User: The target is an acyl-CoA thioesterase from Pseudomonadota: MGKPNKVRKVHTYIAPVRFTHTDPAGYVFFPRFFEMFQACVEDWFNNGLEVDYAKQILEYGVGLPTAHTDCDFLRPCKLGEQIEFSLSVEKVGNSSITIIFIGRVEGEDRLHAKSVLVAINTKDGKPVPISDELRNKLKAYQLFSTERF

The starting design is an 84-residue minibinder: SIKVRDLSFRDRGLRIRVRIEEDPDRGLIIVYITIYSPRPGDRFRRSQEMIRVLELIVKHVPELAPFLNGPGRLTVRFRFVPED

Backbone model:
Amino acid sequence: MGKPNKVRKVHTYIAPVRFTHTDPAGYVFFPRFFEMFQACVEDWFNNGLEVDYAKQILEYGVGLPTAHTDCDFLRPCKLGEQIEFSLSVEKVGNSSITIIFIGRVEGEDRLHAKSVLVAINTKDGKPVPISDELRNKLKAYQLFSTERF
Amino acid sequence: SIKVRDLSFRDRGLRIRVRIEEDPDRGLIIVYITIYSPRPGDRFRRSQEMIRVLELIVKHVPELAPFLNGPGRLTVRFRFVPED
Repeated sequence: MGKPNKVRKVHTYIAPVRFTHTDPAGYVFFPRFFEMFQACVEDWFNNGLEVDYAKQILEYGVGLPTAHTDCDFLRPCKLGEQIEFSLSVEKVGNSSITIIFIGRVEGEDRLHAKSVLVAINTKDGKPVPISDELRNKLKAYQLFSTERF
Repeated sequence: SIKVRDLSFRDRGLRIRVRIEEDPDRGLIIVYITIYSPRPGDRFRRSQEMIRVLELIVKHVPELAPFLNGPGRLTVRFRFVPED
């Protein structure tokens, strides 16, 4: 159970619904949300964590592929809407990060998602420990306890 | 409405299993997707693989399209597992 006065960070990323995201009726074709999730993670690394996402892969050889994703699509999103994604960290394991997404339009929940990312060596695909530097930065976004009862 | 409950297919060497469950009491469709990776160590491009697989599922099961973009609720569950 979290303390009432504990401060936690939530990363916010705004994703406008673009024409290329939509079907002929103007609703987001649901696989496109997974592109938005990836964009949110990259934005979070670069601008929230201040960790260069591209350098992790290209220079340090550490990828962060998804091992598992659950997504509940509660209501559709359509052309002309802006989706506000909230990203927080549920858990930081030895090589894994469990991330929670909430997508909202004008304050209304449109989707909930949970993804597990695994840090891997890009050469052999084997898990590697999350560095101490990254782990400390991730903890600022970590939920201390469930806020639901 | 949805006629297909289980399917499997291959794409670029990957085995993909799909199970679709409808919960009529909640107006909910759940799509379980398992992608079997044959190589030691998974590739770091899994997000692109998830998107491609979702597009292939809609092509293989066109009767899903009205439920995927309609007012009903859709849950998608992905996992990647090693191939035996």

Where do they meet?

Model: The binder's first helix lies against a helical patch of the target that includes F30, P31, R32, F34 and E35. Its fourth strand pairs with the target strand from A67 to F73, while its second helix and a loop reach target loops around D23 and T122. All structures and changes in binding described here come from computation, not measurement.

User: In the binder's second helix, N69 hydrogen-bonds to target D23. What does N69R do?

Model: It is expected to enhance affinity. The binder settles into a somewhat different position, with R69 forming a salt bridge to target D23 and resting against Y27. A long, positive side chain probably suits this pairing of an acid and an aromatic ring. This design becomes the parent sequence, on which further mutations are made.

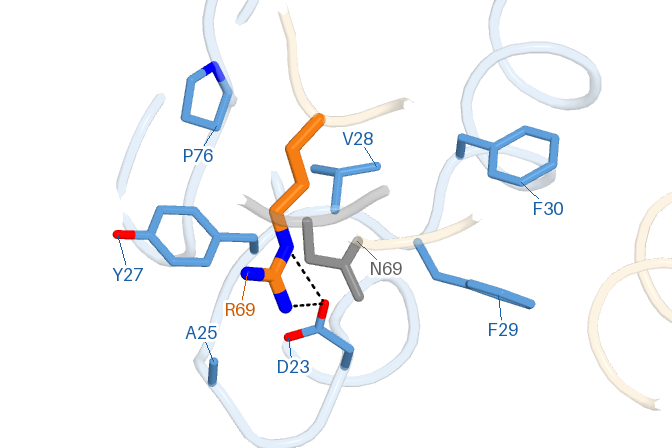
N69R is shown near target D23, Y27 and F29, with the old side chain in gray, the new one in orange and target residues in blue. Each close-up shows one of several predicted models, with close polar atoms joined by dashes; the text counts only contacts that most of the models share.

User: What about E55Y+A65G? Helical E55 touches target P31 and forms a salt bridge with R32, though it lies near the like-charged E35. A65, in the second helix, touches target F29.

Model: Predicted affinity decreases, so the parent stays. Y55 contacts target F29, P31 and R32, but has only a hydrogen bond in place of the salt bridge, and G65 leaves F29. The lost charge pair or glycine's tendency to loosen helices could be responsible.

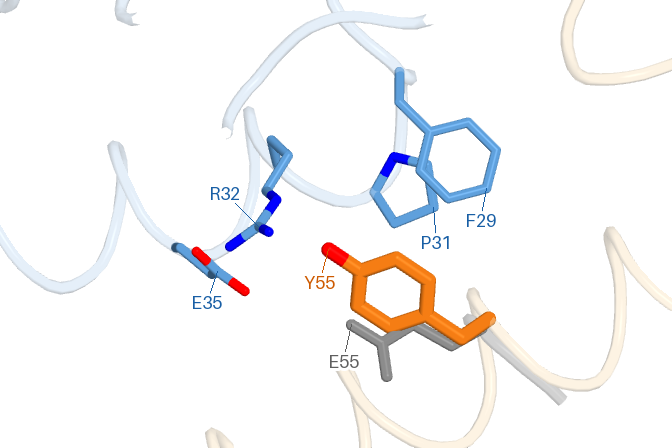
E55Y is shown with target F29, P31, R32 and E35.

User: R69 now pairs with target D23, and V76 in the fourth strand has a backbone hydrogen bond to target T69. How does R69E+V76R fare?

Model: It scores far below the parent. The binder moves, and both new residues only graze the target. E69 offers an acid to the acidic target D23, while R76 brings charge near the hydrophobic target F73. Either mismatch could be costly.

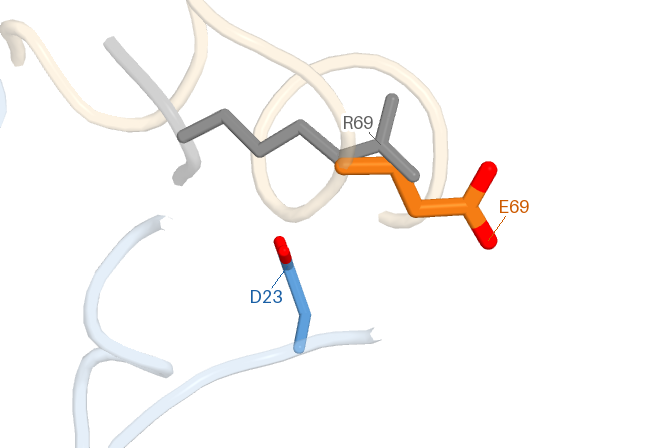
R69E is shown beside target D23, with the old binder overlaid on the new pose.

User: And L54F+L64M? L54 in the first helix sits against target F30, P31 and F34, while L64 in the second just brushes F30.

Model: The modelled interaction gets weaker. F54 keeps target F30 and P31 but loses F34, as does binder I51, and M64 makes no lasting contact. The rigid ring may fit this patch less well than leucine, although L64M could contribute.

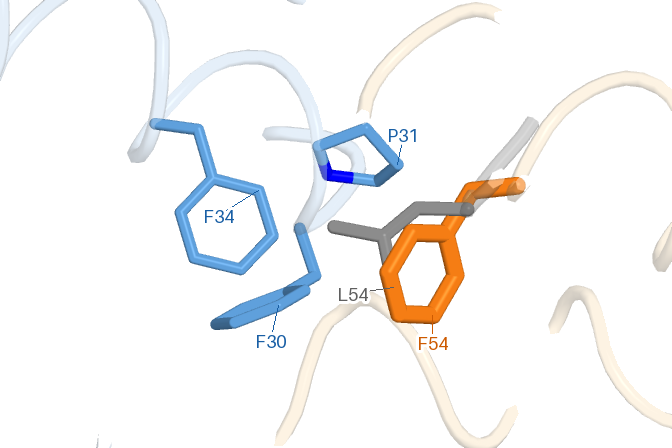
L54F is shown with target F30, P31 and F34.

User: Two loop residues change in F44M+P71A. F44 contacts target I57, G63, I120 and T122, and P71 grazes target F73 and L74. What happens?

Model: Predicted affinity is essentially unchanged, and the parent is kept. Although the binder repositions, M44 reaches the same target residues as phenylalanine, and A71 has no persistent partner. Position 44 apparently doesn't require an aromatic ring.

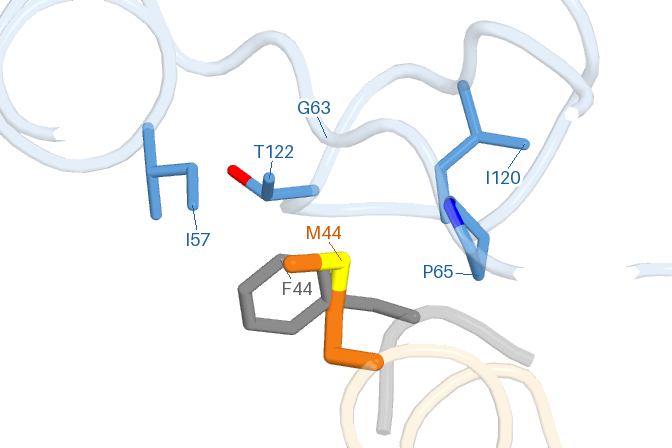
F44M is shown with target I57, G63, I120 and T122.

User: What if F44 leaves that same patch to a leucine, and V76, with its backbone bond to target T69, changes too, in F44L+V76I?

Model: This pair is predicted to boost binding and becomes the parent sequence. L44 retains target I120 and T122. I76 nestles against target F30, F34 and F73, and its backbone bonds to C71, while binder L74 regains a backbone bond to target F73. Isoleucine favors strands and may fill the space among these rings better than valine, but the two mutations' effects can't be separated.

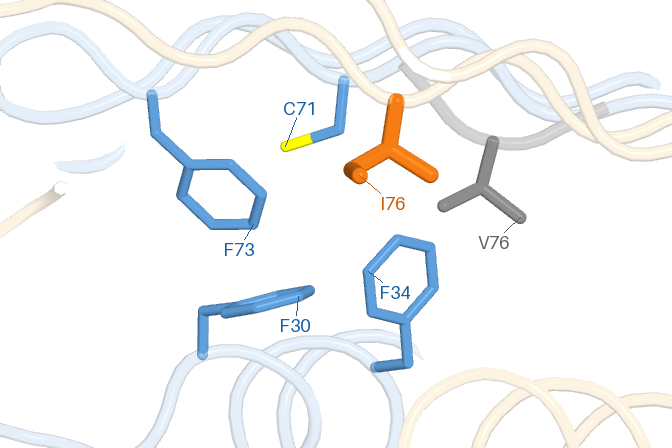
V76I is shown with target F30, F34, C71 and F73, with the old binder overlaid on the new pose.

User: L44 touches target I120 and T122, and L68 in the second helix touches target F30 and F73. What comes of L44F+L68I?

Model: It is expected to reduce affinity. Both replacements keep the same partners, so the contacts don't explain the decline. Isoleucine's branch near the backbone may suit the helix less well, or restoring F44 may undo some of the earlier gain.

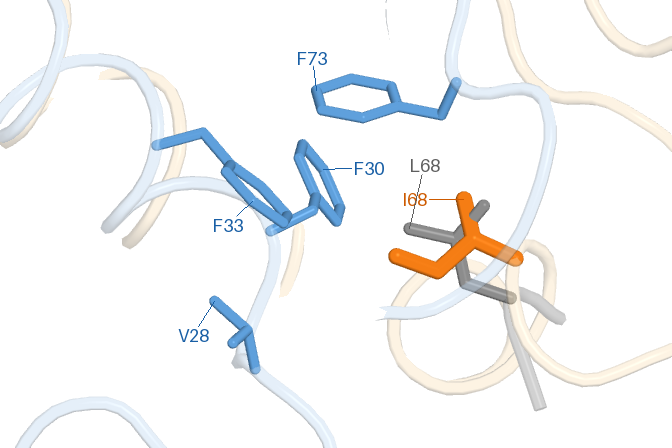
L68I is shown with target V28, F30, F33 and F73.

User: How about R46E+L54F, both in the first helix? R46 lies against target P65 and hydrogen-bonds to the T66 backbone, and L54 covers target F30, P31 and F34.

Model: The design scores below the parent. The binder sits differently, with E46 engaging target T66 but no longer P65. F54 again misses target F34, and binder E55 loses its salt bridge to R32. Either mutation could be displacing the helix.

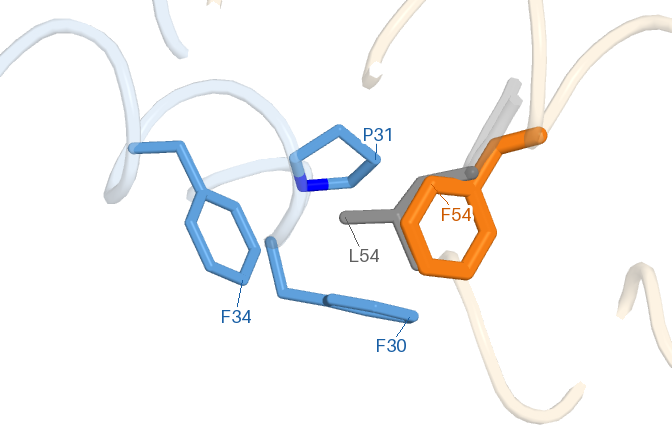
L54F is shown against target F30, P31 and F34.

User: And L44A+L54F, which replaces the leucine on target I120 and T122 along with the one on F30, P31 and F34?

Model: Predicted affinity decreases sharply. A44 only skims target P65, and F54 now holds P31 and F34 but loses F30. The drop is larger than when L54F accompanies R46E, suggesting that alanine is too small to anchor the loop.

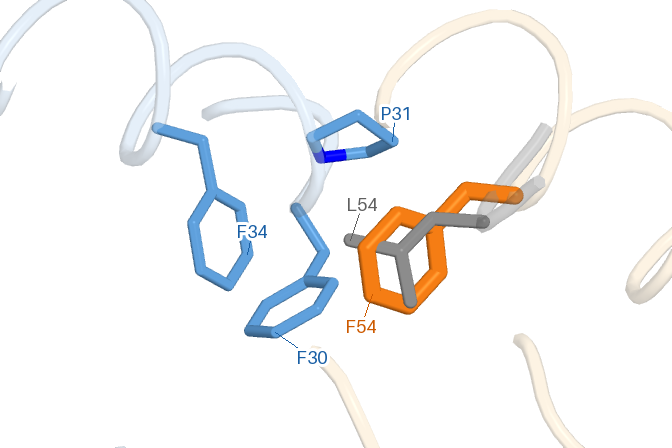
L54F is shown beside target F30, P31 and F34.

User: R69 contacts target D23 and Y27. The binder's strand residue L74 touches target F30 and F73, with a backbone bond to the latter. What does R69L+L74I give?

Model: The modelled interaction gets much weaker. I74 preserves the leucine's contacts, whereas L69 hardly reaches target D23 or Y27. The missing salt bridge is the likelier cause, in line with the other variants at 69, though L74I may add to the loss.

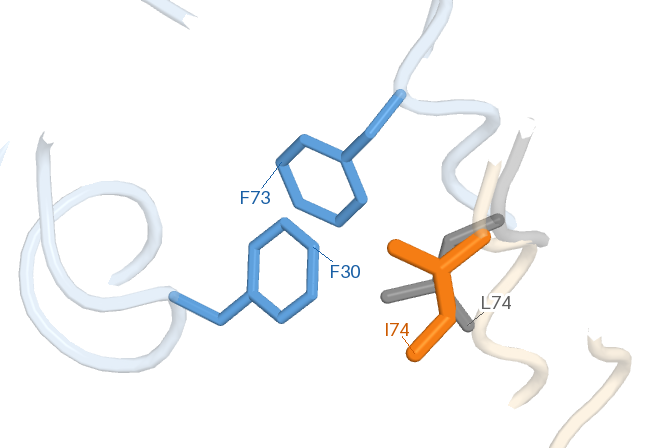
L74I is shown with target F30 and F73.

User: R73, in the fourth strand, leans on target L74. What does reversing its charge with R73E do?

Model: It scores level with the parent, which stays in place. E73 leans on the same target leucine. That contact probably uses the side chain's carbon stem, leaving the charge unimportant.

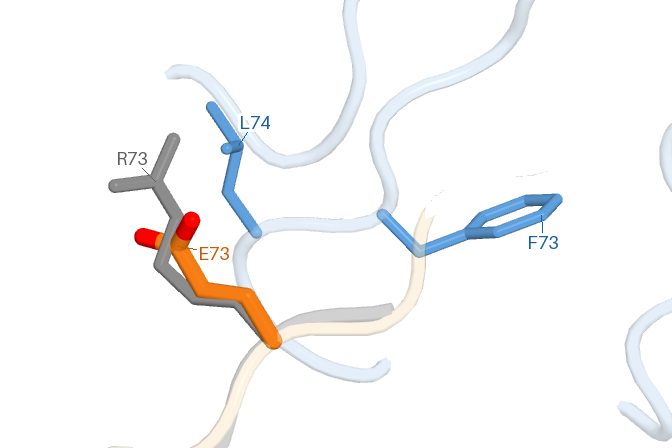
R73E is shown with target F73 and L74.

User: I51 in the first helix contacts target F34 and E35. What about I51L?

Model: It is predicted to diminish binding greatly. L51 keeps target E35 but trades F34 for P31 and R32. Binder I76 and F80 also lose their backbone bonds to the target strand. Since leucine and isoleucine are the same size, shape is the likely issue: branching close to the backbone seems to suit the space beside target F34.

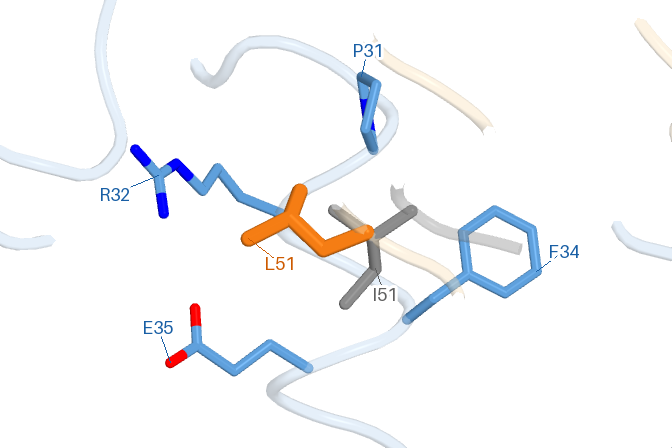
I51L is shown with target P31, R32, F34 and E35.

User: Then how does I51V+F78I fare? I51 has those contacts with target F34 and E35, while strand residue F78 touches target F34 and T69 and has backbone bonds involving H68 and T69.

Model: Predicted affinity increases, making this the parent sequence. V51, branched like isoleucine, keeps both target partners. I78 retains target F34 and the backbone bond to T69, and binder R79 gains contact with target H68. Smaller side chains may let helix and strand fit more comfortably around target F34, but neither mutation can be credited alone.

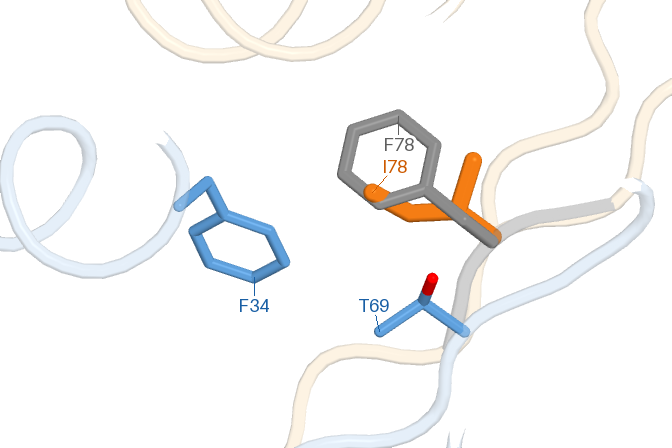
F78I is shown with target F34 and T69.

User: L54 covers target F30, P31 and F34, and I76 meets target F30, F34 and F73. What is the result of L54I+I76M?

Model: It scores well below the parent. Both new side chains lose target F30, and binder V51 slips off F34. Hydrophobicity alone seems insufficient here, and the shapes that reach F30 probably matter.

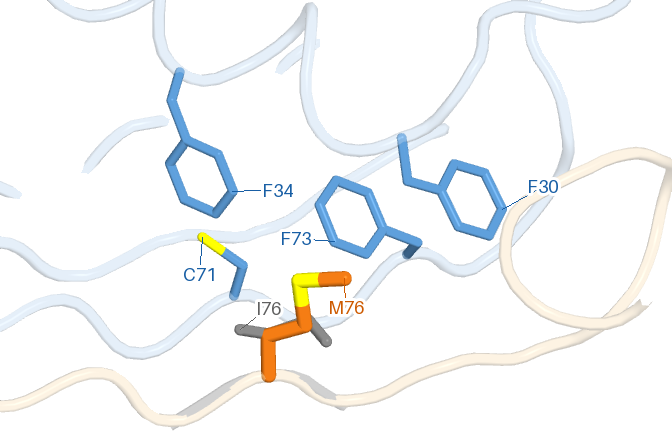
I76M is shown with target F30, F34, C71 and F73.

User: What about G41S+R73K? Loop residue G41 has no lasting contact with the target, and R73 rests on target L74.

Model: The modelled interaction is about as strong as before, so the parent remains. S41 also stays clear of the target, and K73 keeps the contact with target L74. As with glutamate, a long stem appears to be enough at 73.

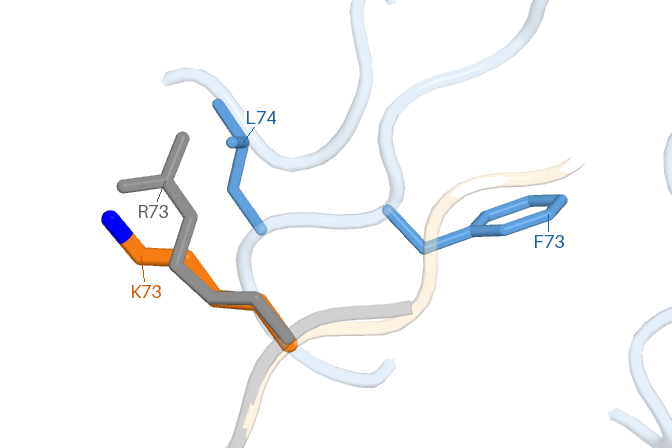
R73K is shown with target F73 and L74.

User: S47 in the first helix touches target Q38. Does S47T change anything?

Model: Predicted affinity holds steady, and the mutation isn't carried forward. T47 adds a hydrogen bond to target Q38, but binder V51 loses contact with F34. The two effects may cancel.

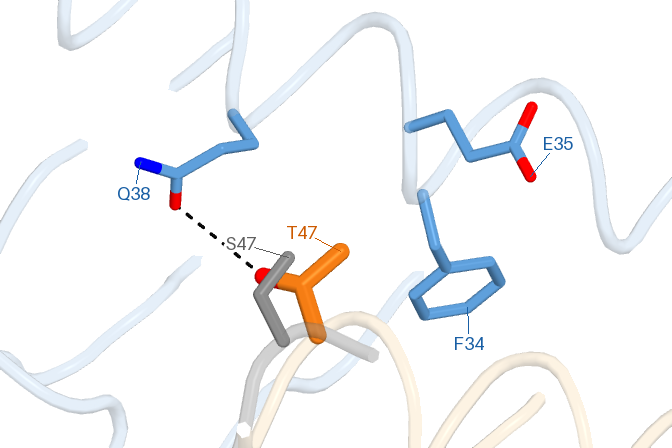
S47T is shown with target F34, E35 and Q38.

User: D11 is in the binder's first strand and makes no consistent contact with the target. What does D11L do?

Model: It is expected to reduce affinity. L11 doesn't engage the target either, so there is no direct explanation. Contacts change elsewhere, with binder R46 leaving target P65 and L68 leaving F73, which hints at an indirect effect on the binder's fold.

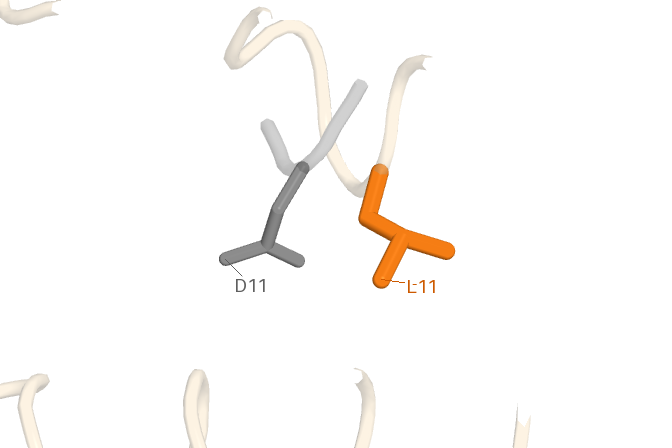
D11L is shown with no target residue close enough to be drawn.

User: In the binder's loop, R43 hydrogen-bonds to the backbone of target G125. And with R43E?

Model: The modelled interaction gets weaker. E43 loses its hold on the target, and neighboring L44 comes away from target T122. Glutamate cannot donate a hydrogen bond to a backbone carbonyl as arginine can, so the loop probably loses a tether.

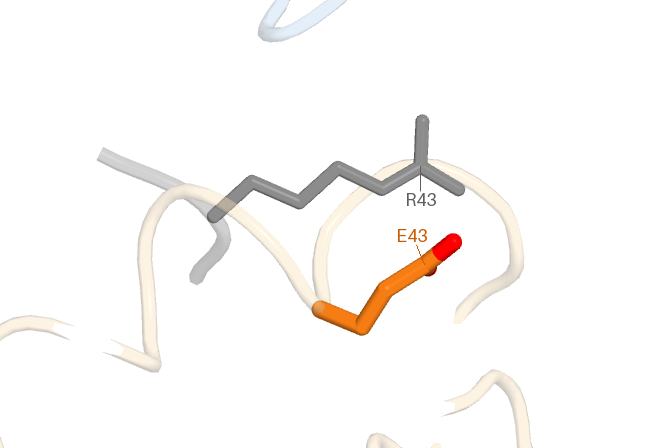
R43E is shown with the old binder overlaid on the new pose and no target residue near enough to be drawn.

User: L44 currently touches target T122, and V58 in the first helix touches target F29 and F30. How does L44I+V58R do?

Model: It is predicted to diminish binding. I44 reaches target G63 and I120 as well as T122, but R58 keeps only F29, and binder L74 also loses target F30. Placing a charge beside these rings may cost more than the loop gains, though L44I could itself be unfavorable.

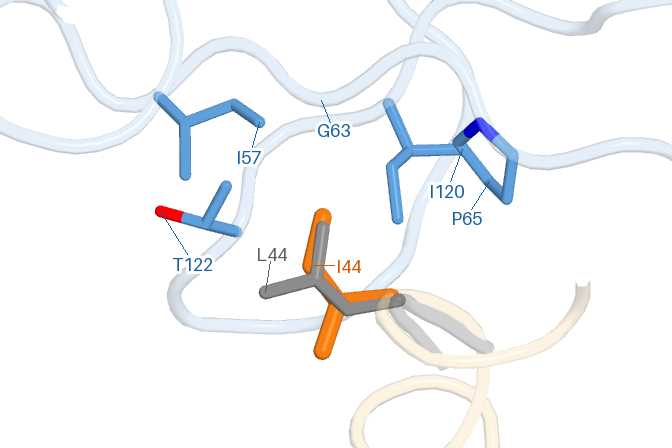
L44I is shown with target I57, G63, I120 and T122.

User: Which design comes out best overall?

Model: The one carrying F44L+I51V+N69R+V76I+F78I. It scores far above the starting design, and its interface is predicted with confidence: SIKVRDLSFRDRGLRIRVRIEEDPDRGLIIVYITIYSPRPGDRLRRSQEMVRVLELIVKHVPELAPFLRGPGRLTIRIRFVPED

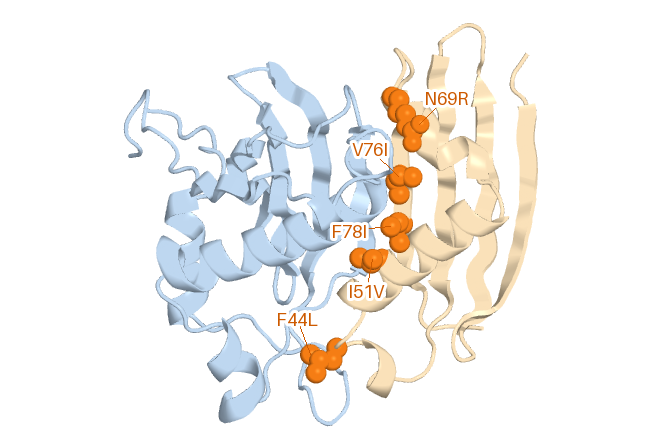
The final complex is shown with the target in pale blue, the binder in pale orange and the side chains that differ from the start as orange spheres.

User: What does this target want from a binder?

Model: The predictions favor well-fitted aliphatic side chains around target F30, F34 and F73. On the binder, that means L54, V58, L68, L74, I76 and I78, with valine or isoleucine at 51. Backbone pairing from binder 74 to 80 holds the strand along the target's own. At the edges, they favor R69 against target D23 and Y27, R43 at the G125 backbone, and a medium-sized hydrophobe such as L44 by T122. The best design also keeps E55 paired with target R32 and R46 beside P65 and T66. Binder position 73 accepts either charge, and 47 takes serine or threonine.

The clearest things to avoid, because they lower predicted affinity on their own, are leucine at 51, glutamate at 43 and leucine at 11, away from the interface. The paired mutations also argue, less directly, against replacing L54 or R69, shrinking 44 to alanine, or putting a charge at 58 or 76 beside the target's aromatic rings.